Q: The target is the bacterial ribosomal silencing factor RsfS: MPKQEPIKGEPGSLHALVLESLDEDQAQDIVSIELIGKSSIADYMVVASGRSTRQVASMAAKMAERVKKAGYDSPRVEGLPAADWVLVDTGDVVVHLFRPEVRHFYNLERMWGFGDDAPVSKAEA

The starting minibinder is: MSEEEIAERIFERILERVKREMPELEDLFTEENIRDIREFIRYLIEGDAEGVHKILMKALKKGDYDLLHLLFYVMYRAFMEVIEEEQ

Computed backbone of the complex, before any changes:
Amino acid sequence: MPKQEPIKGEPGSLHALVLESLDEDQAQDIVSIELIGKSSIADYMVVASGRSTRQVASMAAKMAERVKKAGYDSPRVEGLPAADWVLVDTGDVVVHLFRPEVRHFYNLERMWGFGDDAPVSKAEA
Amino acid sequence: MSEEEIAERIFERILERVKREMPELEDLFTEENIRDIREFIRYLIEGDAEGVHKILMKALKKGDYDLLHLLFYVMYRAFMEVIEEEQ
Repeated sequence: MPKQEPIKGEPGSLHALVLESLDEDQAQDIVSIELIGKSSIADYMVVASGRSTRQVASMAAKMAERVKKAGYDSPRVEGLPAADWVLVDTGDVVVHLFRPEVRHFYNLERMWGFGDDAPVSKAEA
Repeated sequence: MSEEEIAERIFERILERVKREMPELEDLFTEENIRDIREFIRYLIEGDAEGVHKILMKALKKGDYDLLHLLFYVMYRAFMEVIEEEQ
């Protein structure tokens, strides 16, 4: 019954804020995987790419700032200053930010085609 | 340090973190899953992308999303350990 919606979080949620932050910063190839009811360690896992280490680092910093400004705890950010792969961990939403080369090396795009309820969304950057 | 020694160190550090930070996931460390996690780490160190994908797909086909999430965490930690070793 439910139509496949673009990946948008529930209004006012942390998940929505994370997705909006990535979209605002023009992240590439945003994928959100819903883990609610399926995982005990997080509600969502979000994967996105930046065109350069500079963009990856900037997206991570801006996301952390926006999350804090919205009244959530500051997320844990790991992977700086190298920024080839940055982890932004808010607890309920775990975000992996990649350089495209790293993401391609692990062939992650082939995974997204197998999940029954794993919506795959690519926002225009 | 040998790739086997690096892989074992990574596995031990991940297990310690899971016990401390995600104790609800300790039940995932069954004999079968431990073999898969160790194999996964070896593939990551070797740069064997097809092997990495194989293990991820095994978890996904089983519908084991807790294991899938743990494997992404393992992949991240393995990546970070390799960077730290090279510095």

A: All structures and binding outcomes here are computed from modelled interfaces, with nothing measured.

Q: What does Y65G do in binder helix 5? The starting design has no reliable placement on the target, so Y65 has no known partners.

A: Predicted binding is about the same. The placement stays uncertain, leaving no contacts to interpret, and the start remains the baseline.

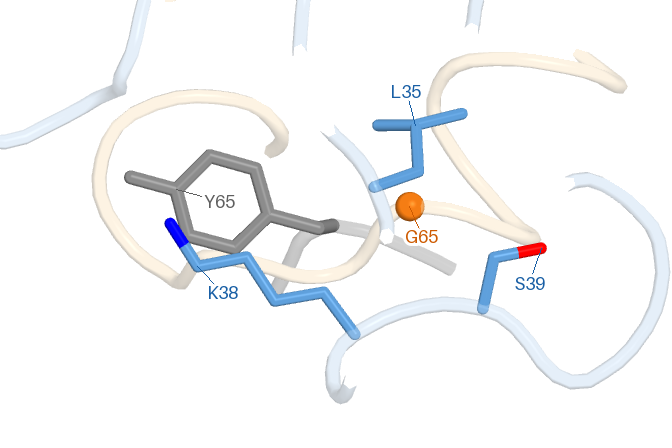
Y65G near target L35, K38 and S39, with the old side chain gray, the new one orange and target residues blue. These views use one predicted model apiece and draw its polar contacts as dashes; some don't hold up in repeat predictions, and the text doesn't count them.

Q: And H69L, in the same helix, where the histidine's partners are equally uncertain?

A: Predicted binding is far stronger, and this becomes the baseline. The binder now docks convincingly, with L69 against target L35, I41, M45 and V94. That greasy patch probably suits leucine better than polar histidine.

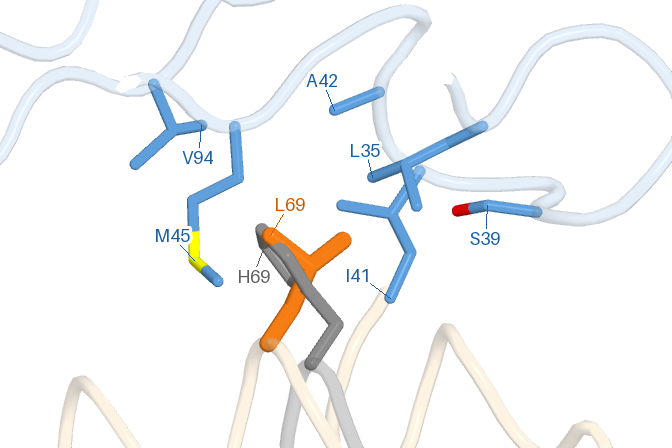
H69L with target L35, I41, M45 and V94.

Q: What about Y76F with F79R, also in helix 5? Y76 lies against target E78, G79, W85 and L87 and hydrogen-bonds to G79's backbone; F79 meets target D84, W85 and V102.

A: The design scores above the baseline and replaces it. F76 keeps the same neighbors without the hydrogen bond. R79 still touches W85 and V102 and forms a salt bridge with D84. That charge pairing may help, though neither mutation appears alone.

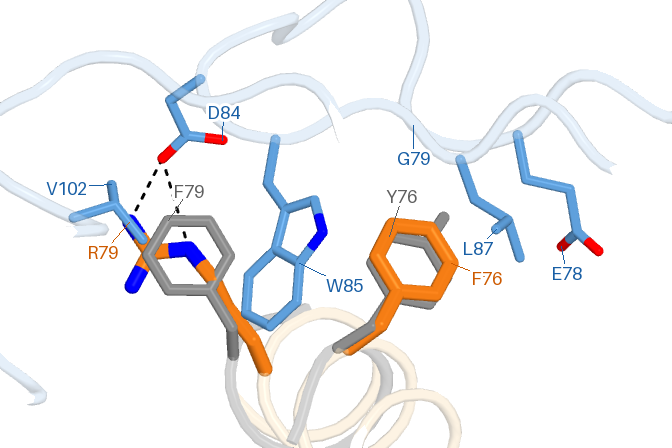
Y76F and F79R with target G79, D84, W85 and L87.

Q: How do L44A and E50Q fare? L44, in helix 3, rests on target Y106; E50, in helix 4, salt-bridges target R110.

A: The pair is predicted to be harmless, but the baseline stays. A44 only grazes Y106 and Q50 has no lasting partner, while binder E24 gains target I41. Neither original contact seems essential here.

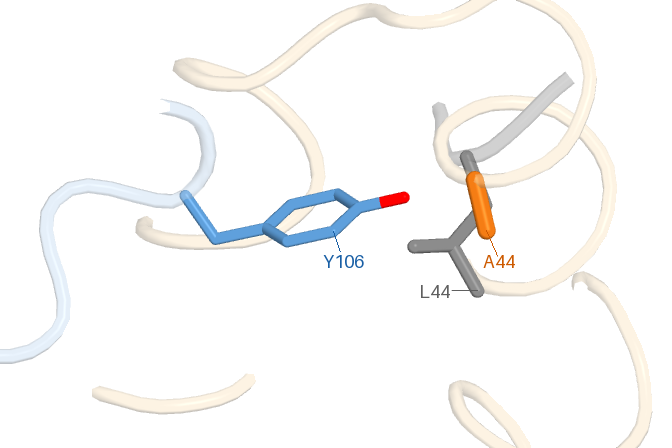
L44A with target Y106.

Q: What about F76L with R77Y? F76 touches target E78, G79, W85 and L87, and R77 pairs with E78.

A: They score level with the baseline and are not kept. L76 retains W85 and L87, while Y77 leans on E78 and hydrogen-bonds to target R76. These contacts may offset the lost salt bridge and binder R79's loss of V102.

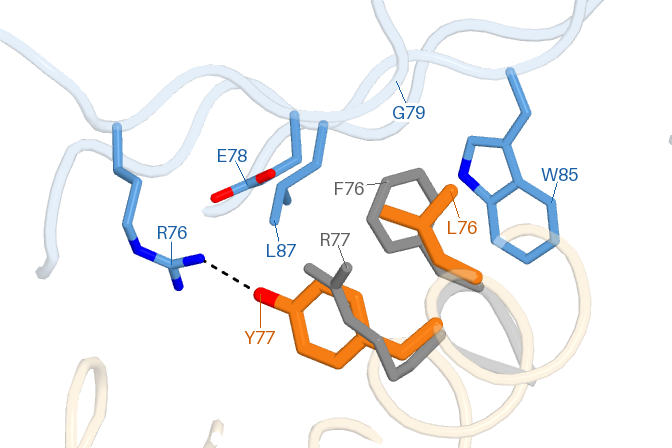
F76L and R77Y with target R76, E78, W85 and L87.

Q: What does D66S do? D66, in helix 5, hydrogen-bonds to target S39 and S40 and touches I41.

A: Predicted binding hardly moves, so D66 stays. Serine keeps only a hydrogen bond to S39, suggesting that a small polar group suffices beside this loop.

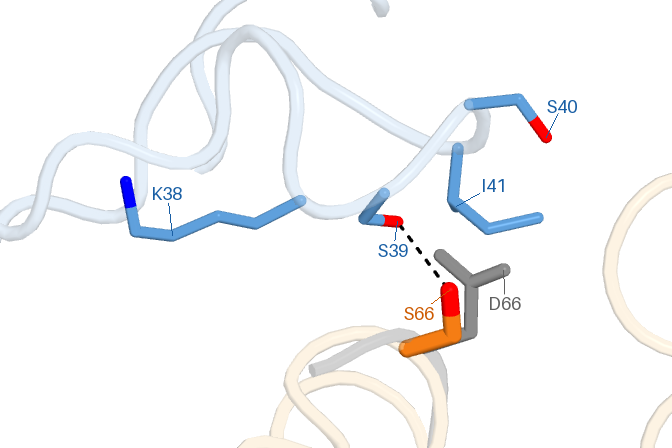
D66S with target S39, S40 and I41.

Q: And L28M with Y65D? L28, in helix 2, brushes target I41; Y65 lies against target L35, K38 and P119.

A: This is a far poorer predicted binder and is dropped. M28 has no lasting contact and D65 retains only L35, although binder F72 gains target W112. Trading a broad ring for a short, charged group is the likelier cause. The earlier Y65G says little, since that design had no reliable docking to lose.

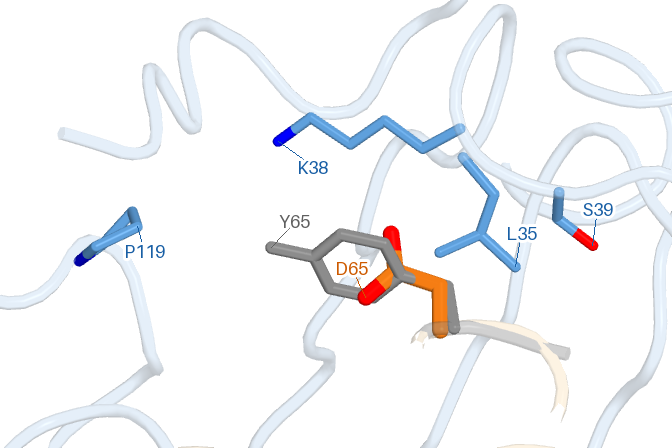
Y65D with target L35, K38 and P119.

Q: How about L69Q with R79F? L69 sits on target L35, I41, M45 and V94; R79 pairs with D84 and touches W85 and V102.

A: Predicted binding is weaker, and the baseline holds. Q69 hydrogen-bonds to target S39 but loses M45 and V94. F79 keeps its neighbors without the salt bridge. Both poorer hydrophobic contact and lost charge pairing could contribute.

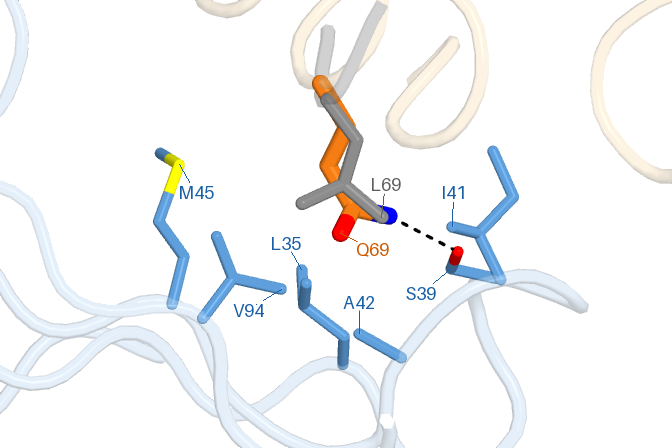
L69Q with target L35, S39, I41, M45 and V94.

Q: What of K61Q with F76M? K61, in helix 4, touches target F114; F76 meets E78, G79, W85 and L87.

A: The design scores about the same and is set aside. Q61 loses F114, M76 keeps all but G79, and nearby contacts shift, including a new hydrogen bond from binder Y73 to target E78. Position 76 appears to accept various sizeable hydrophobic residues.

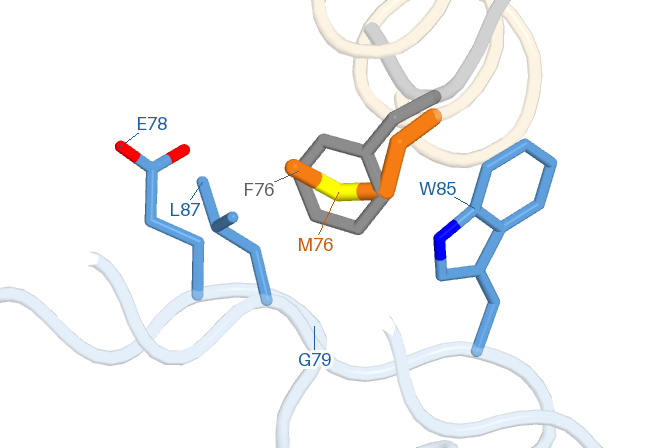
F76M with target E78, G79, W85 and L87.

Q: And E50Q with V52N in helix 4? E50 pairs with target R110, and V52 rests against Y106.

A: The predicted effect is neutral, and neither is kept. Q50 loses its partner and N52 only skims Y106. Again the R110 salt bridge looks dispensable, perhaps because water competes for it.

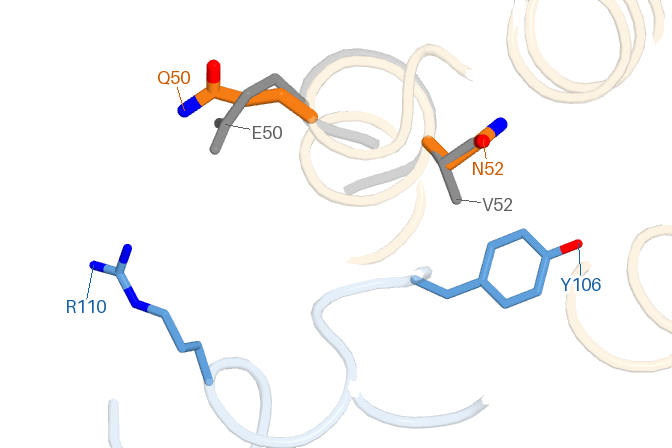
V52N and E50Q with target Y106 and R110.

Q: What do H53N and I83R do? H53, in helix 4, touches target R110 and M111; I83, in helix 5, has no lasting partner.

A: They give a better predicted binder, which becomes the baseline. N53 hydrogen-bonds to the backbone of target Y106 and N107, and R83 joins R79 in pairing with target D84. Either added polar interaction could explain the gain.

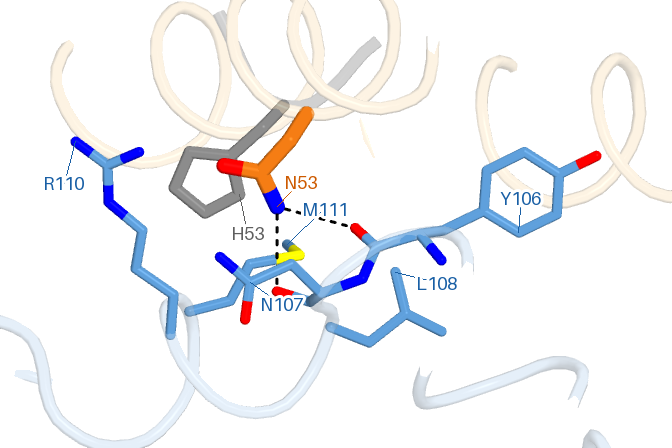
H53N with target Y106, N107, R110 and M111.

Q: What about F40L in helix 3? F40 makes no sustained contact with the target.

A: It is predicted to be helpful and joins the baseline. L40 makes none either, though binder R79 now reaches target Y106. The binder's helices may settle differently, but direct contacts do not explain the gain.

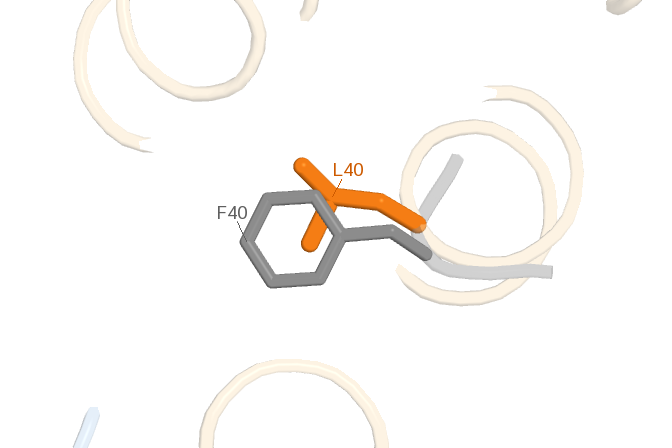
F40L, with no target residue close enough to draw.

Q: How do G47V and D66Y fare? G47, in a binder loop, grazes target F105; D66 hydrogen-bonds to S39 and S40 and touches I41.

A: They score below the baseline and are discarded. V47 rests on F105. Y66 trades the serine bonds for backbone bonds to target L35 and K38, while binder Y65 loses both those residues and L56 loses target M111. Since serine is tolerated at 66, tyrosine's bulk may be disruptive, though valine could also strain the loop.

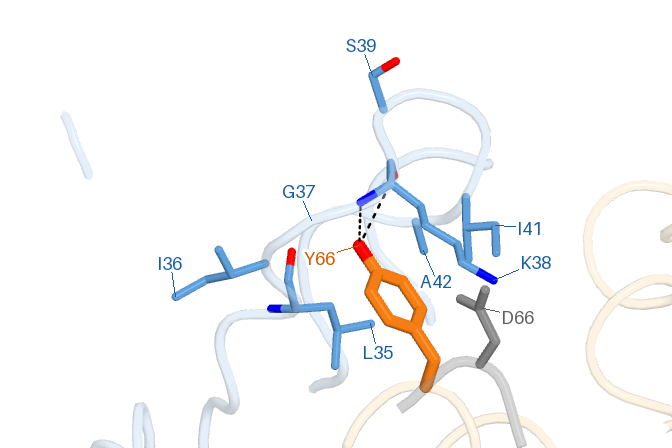
D66Y with target L35, K38, S39 and I41.

Q: And L56F with L68M? These leucines, in helices 4 and 5, both touch target M111.

A: The pair is predicted to be harmful, so the leucines stay. F56 keeps M111 and M68 shifts to target W112. Binder N53 loses its bond to target N107, and A49 loses Y106. Despite gains elsewhere, the new shapes may unseat helix 4.

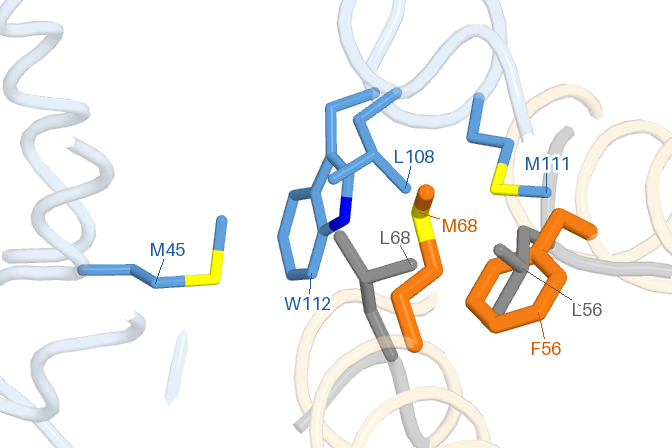
L68M and L56F with target M111 and W112.

Q: What about A49P with K61R? In helix 4, A49 meets target F105 and Y106, and K61 meets F114.

A: Predicted binding is essentially unchanged, as is the baseline. Both replacements keep those contacts. Proline probably fits because 49 lies near the helix's start, and arginine offers a long chain much like lysine's.

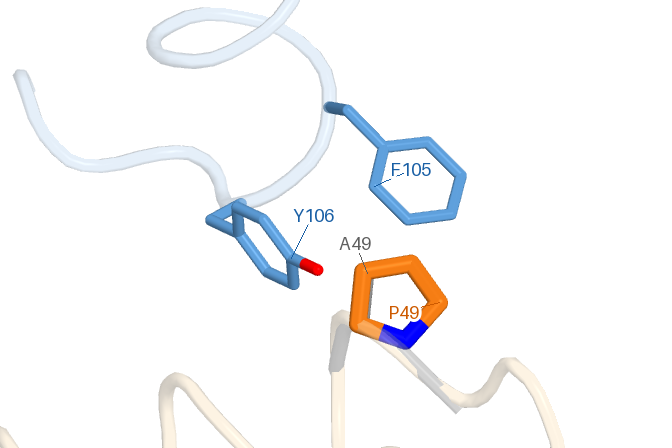
A49P with target F105 and Y106.

Q: What do L25R and R79E do? L25, in helix 2, touches target I41; R79 pairs with D84 and meets W85, V102 and Y106.

A: The result is a poorer predicted binder, which is not kept. R25 trades I41 for a hydrogen bond to target S40. E79 touches W85 and hydrogen-bonds to Y106 but loses the salt bridge, and binder L69 loses target V94. Repulsion from D84 and reduced hydrophobic contact are both plausible causes.

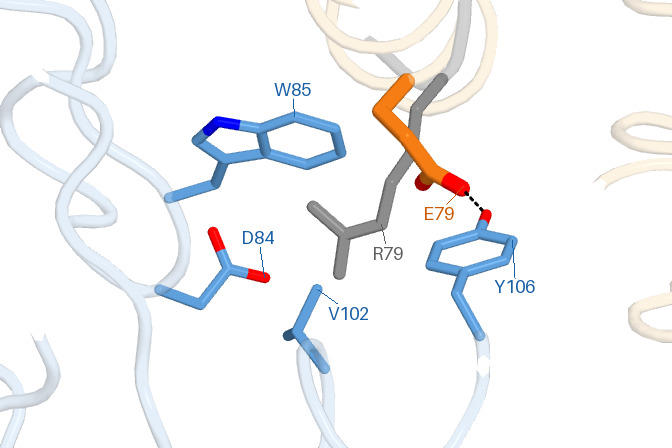
R79E with target D84, W85, V102 and Y106.

Q: And L44A with A49S? L44 touches target Y106; A49 touches F105 and Y106.

A: Predicted binding is weaker, so both are dropped. S49 keeps its neighbors and hydrogen-bonds to F105's backbone, but A44 and binder R79 lose Y106. L44A was tolerated on an earlier baseline, so the cost may come from polar serine beside these rings, or from the combination.

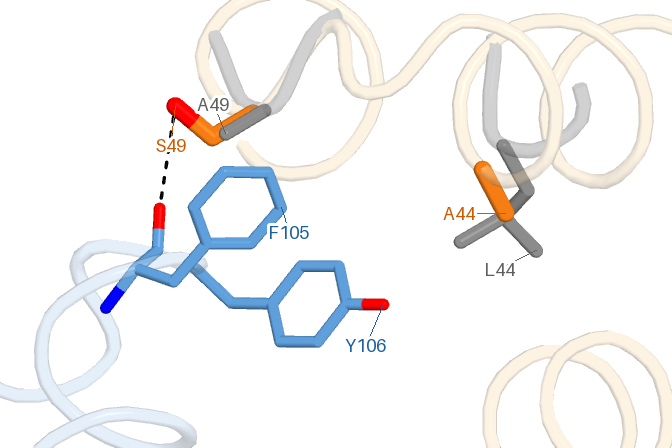
A49S and L44A with target F105 and Y106.

Q: What about E21D in helix 1? E21 makes a backbone hydrogen bond with target R76 and lies near the like-charged E78.

A: It scores about level, and E21 stays. D21 only brushes R76 and no longer crowds E78, so the lost bond and eased repulsion may cancel.

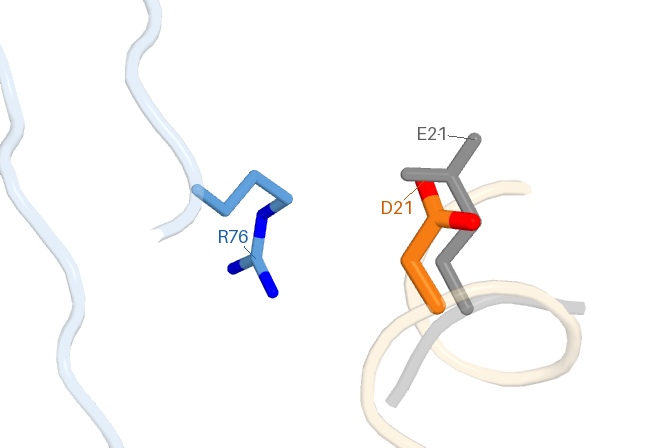
E21D with target R76.

Q: Which design is best overall?

A: The baseline carrying F40L, H53N, H69L, Y76F, F79R and I83R, a far better predicted binder than the start: MSEEEIAERIFERILERVKREMPELEDLFTEENIRDIRELIRYLIEGDAEGVNKILMKALKKGDYDLLLLLFYVMFRARMEVREEEQ

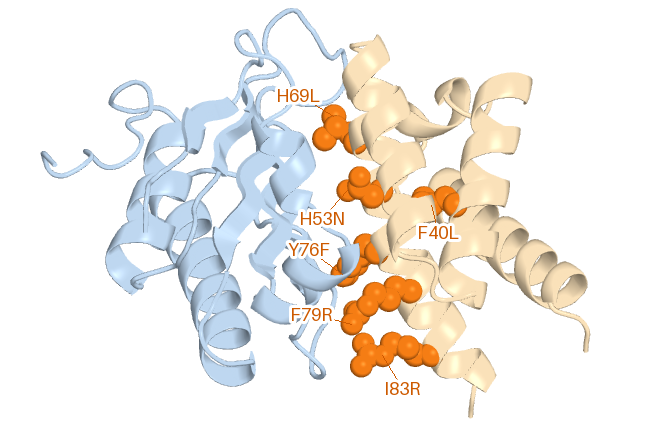
The final complex, with the target pale blue, the binder pale orange and side chains differing from the start as orange spheres.

Q: What does this target want from a binder?

A: The predictions favor a hydrophobic interface carried by helices 4 and 5. The clearest preference is leucine at 69, against target L35, I41, M45 and V94. Around it, binder F72 reaches target M45, H96, L108 and M111, leucines at 56 and 68 meet M111, and a sizeable hydrophobic residue at 76 covers W85 and L87.

Evidence from paired mutations also favors tyrosine at 65, arginines at 79 and 83 beside target D84, asparagine at 53 for the target's backbone, and alanine or proline at 49. A small polar residue suits 66, and leucine outscores phenylalanine at 40, away from the target.

The predictions caution against polar residues at 69 and, less certainly, acids at 65 or 79 and extra bulk at 56 or 66. New hydrogen bonds do not reliably make up for lost hydrophobic contact.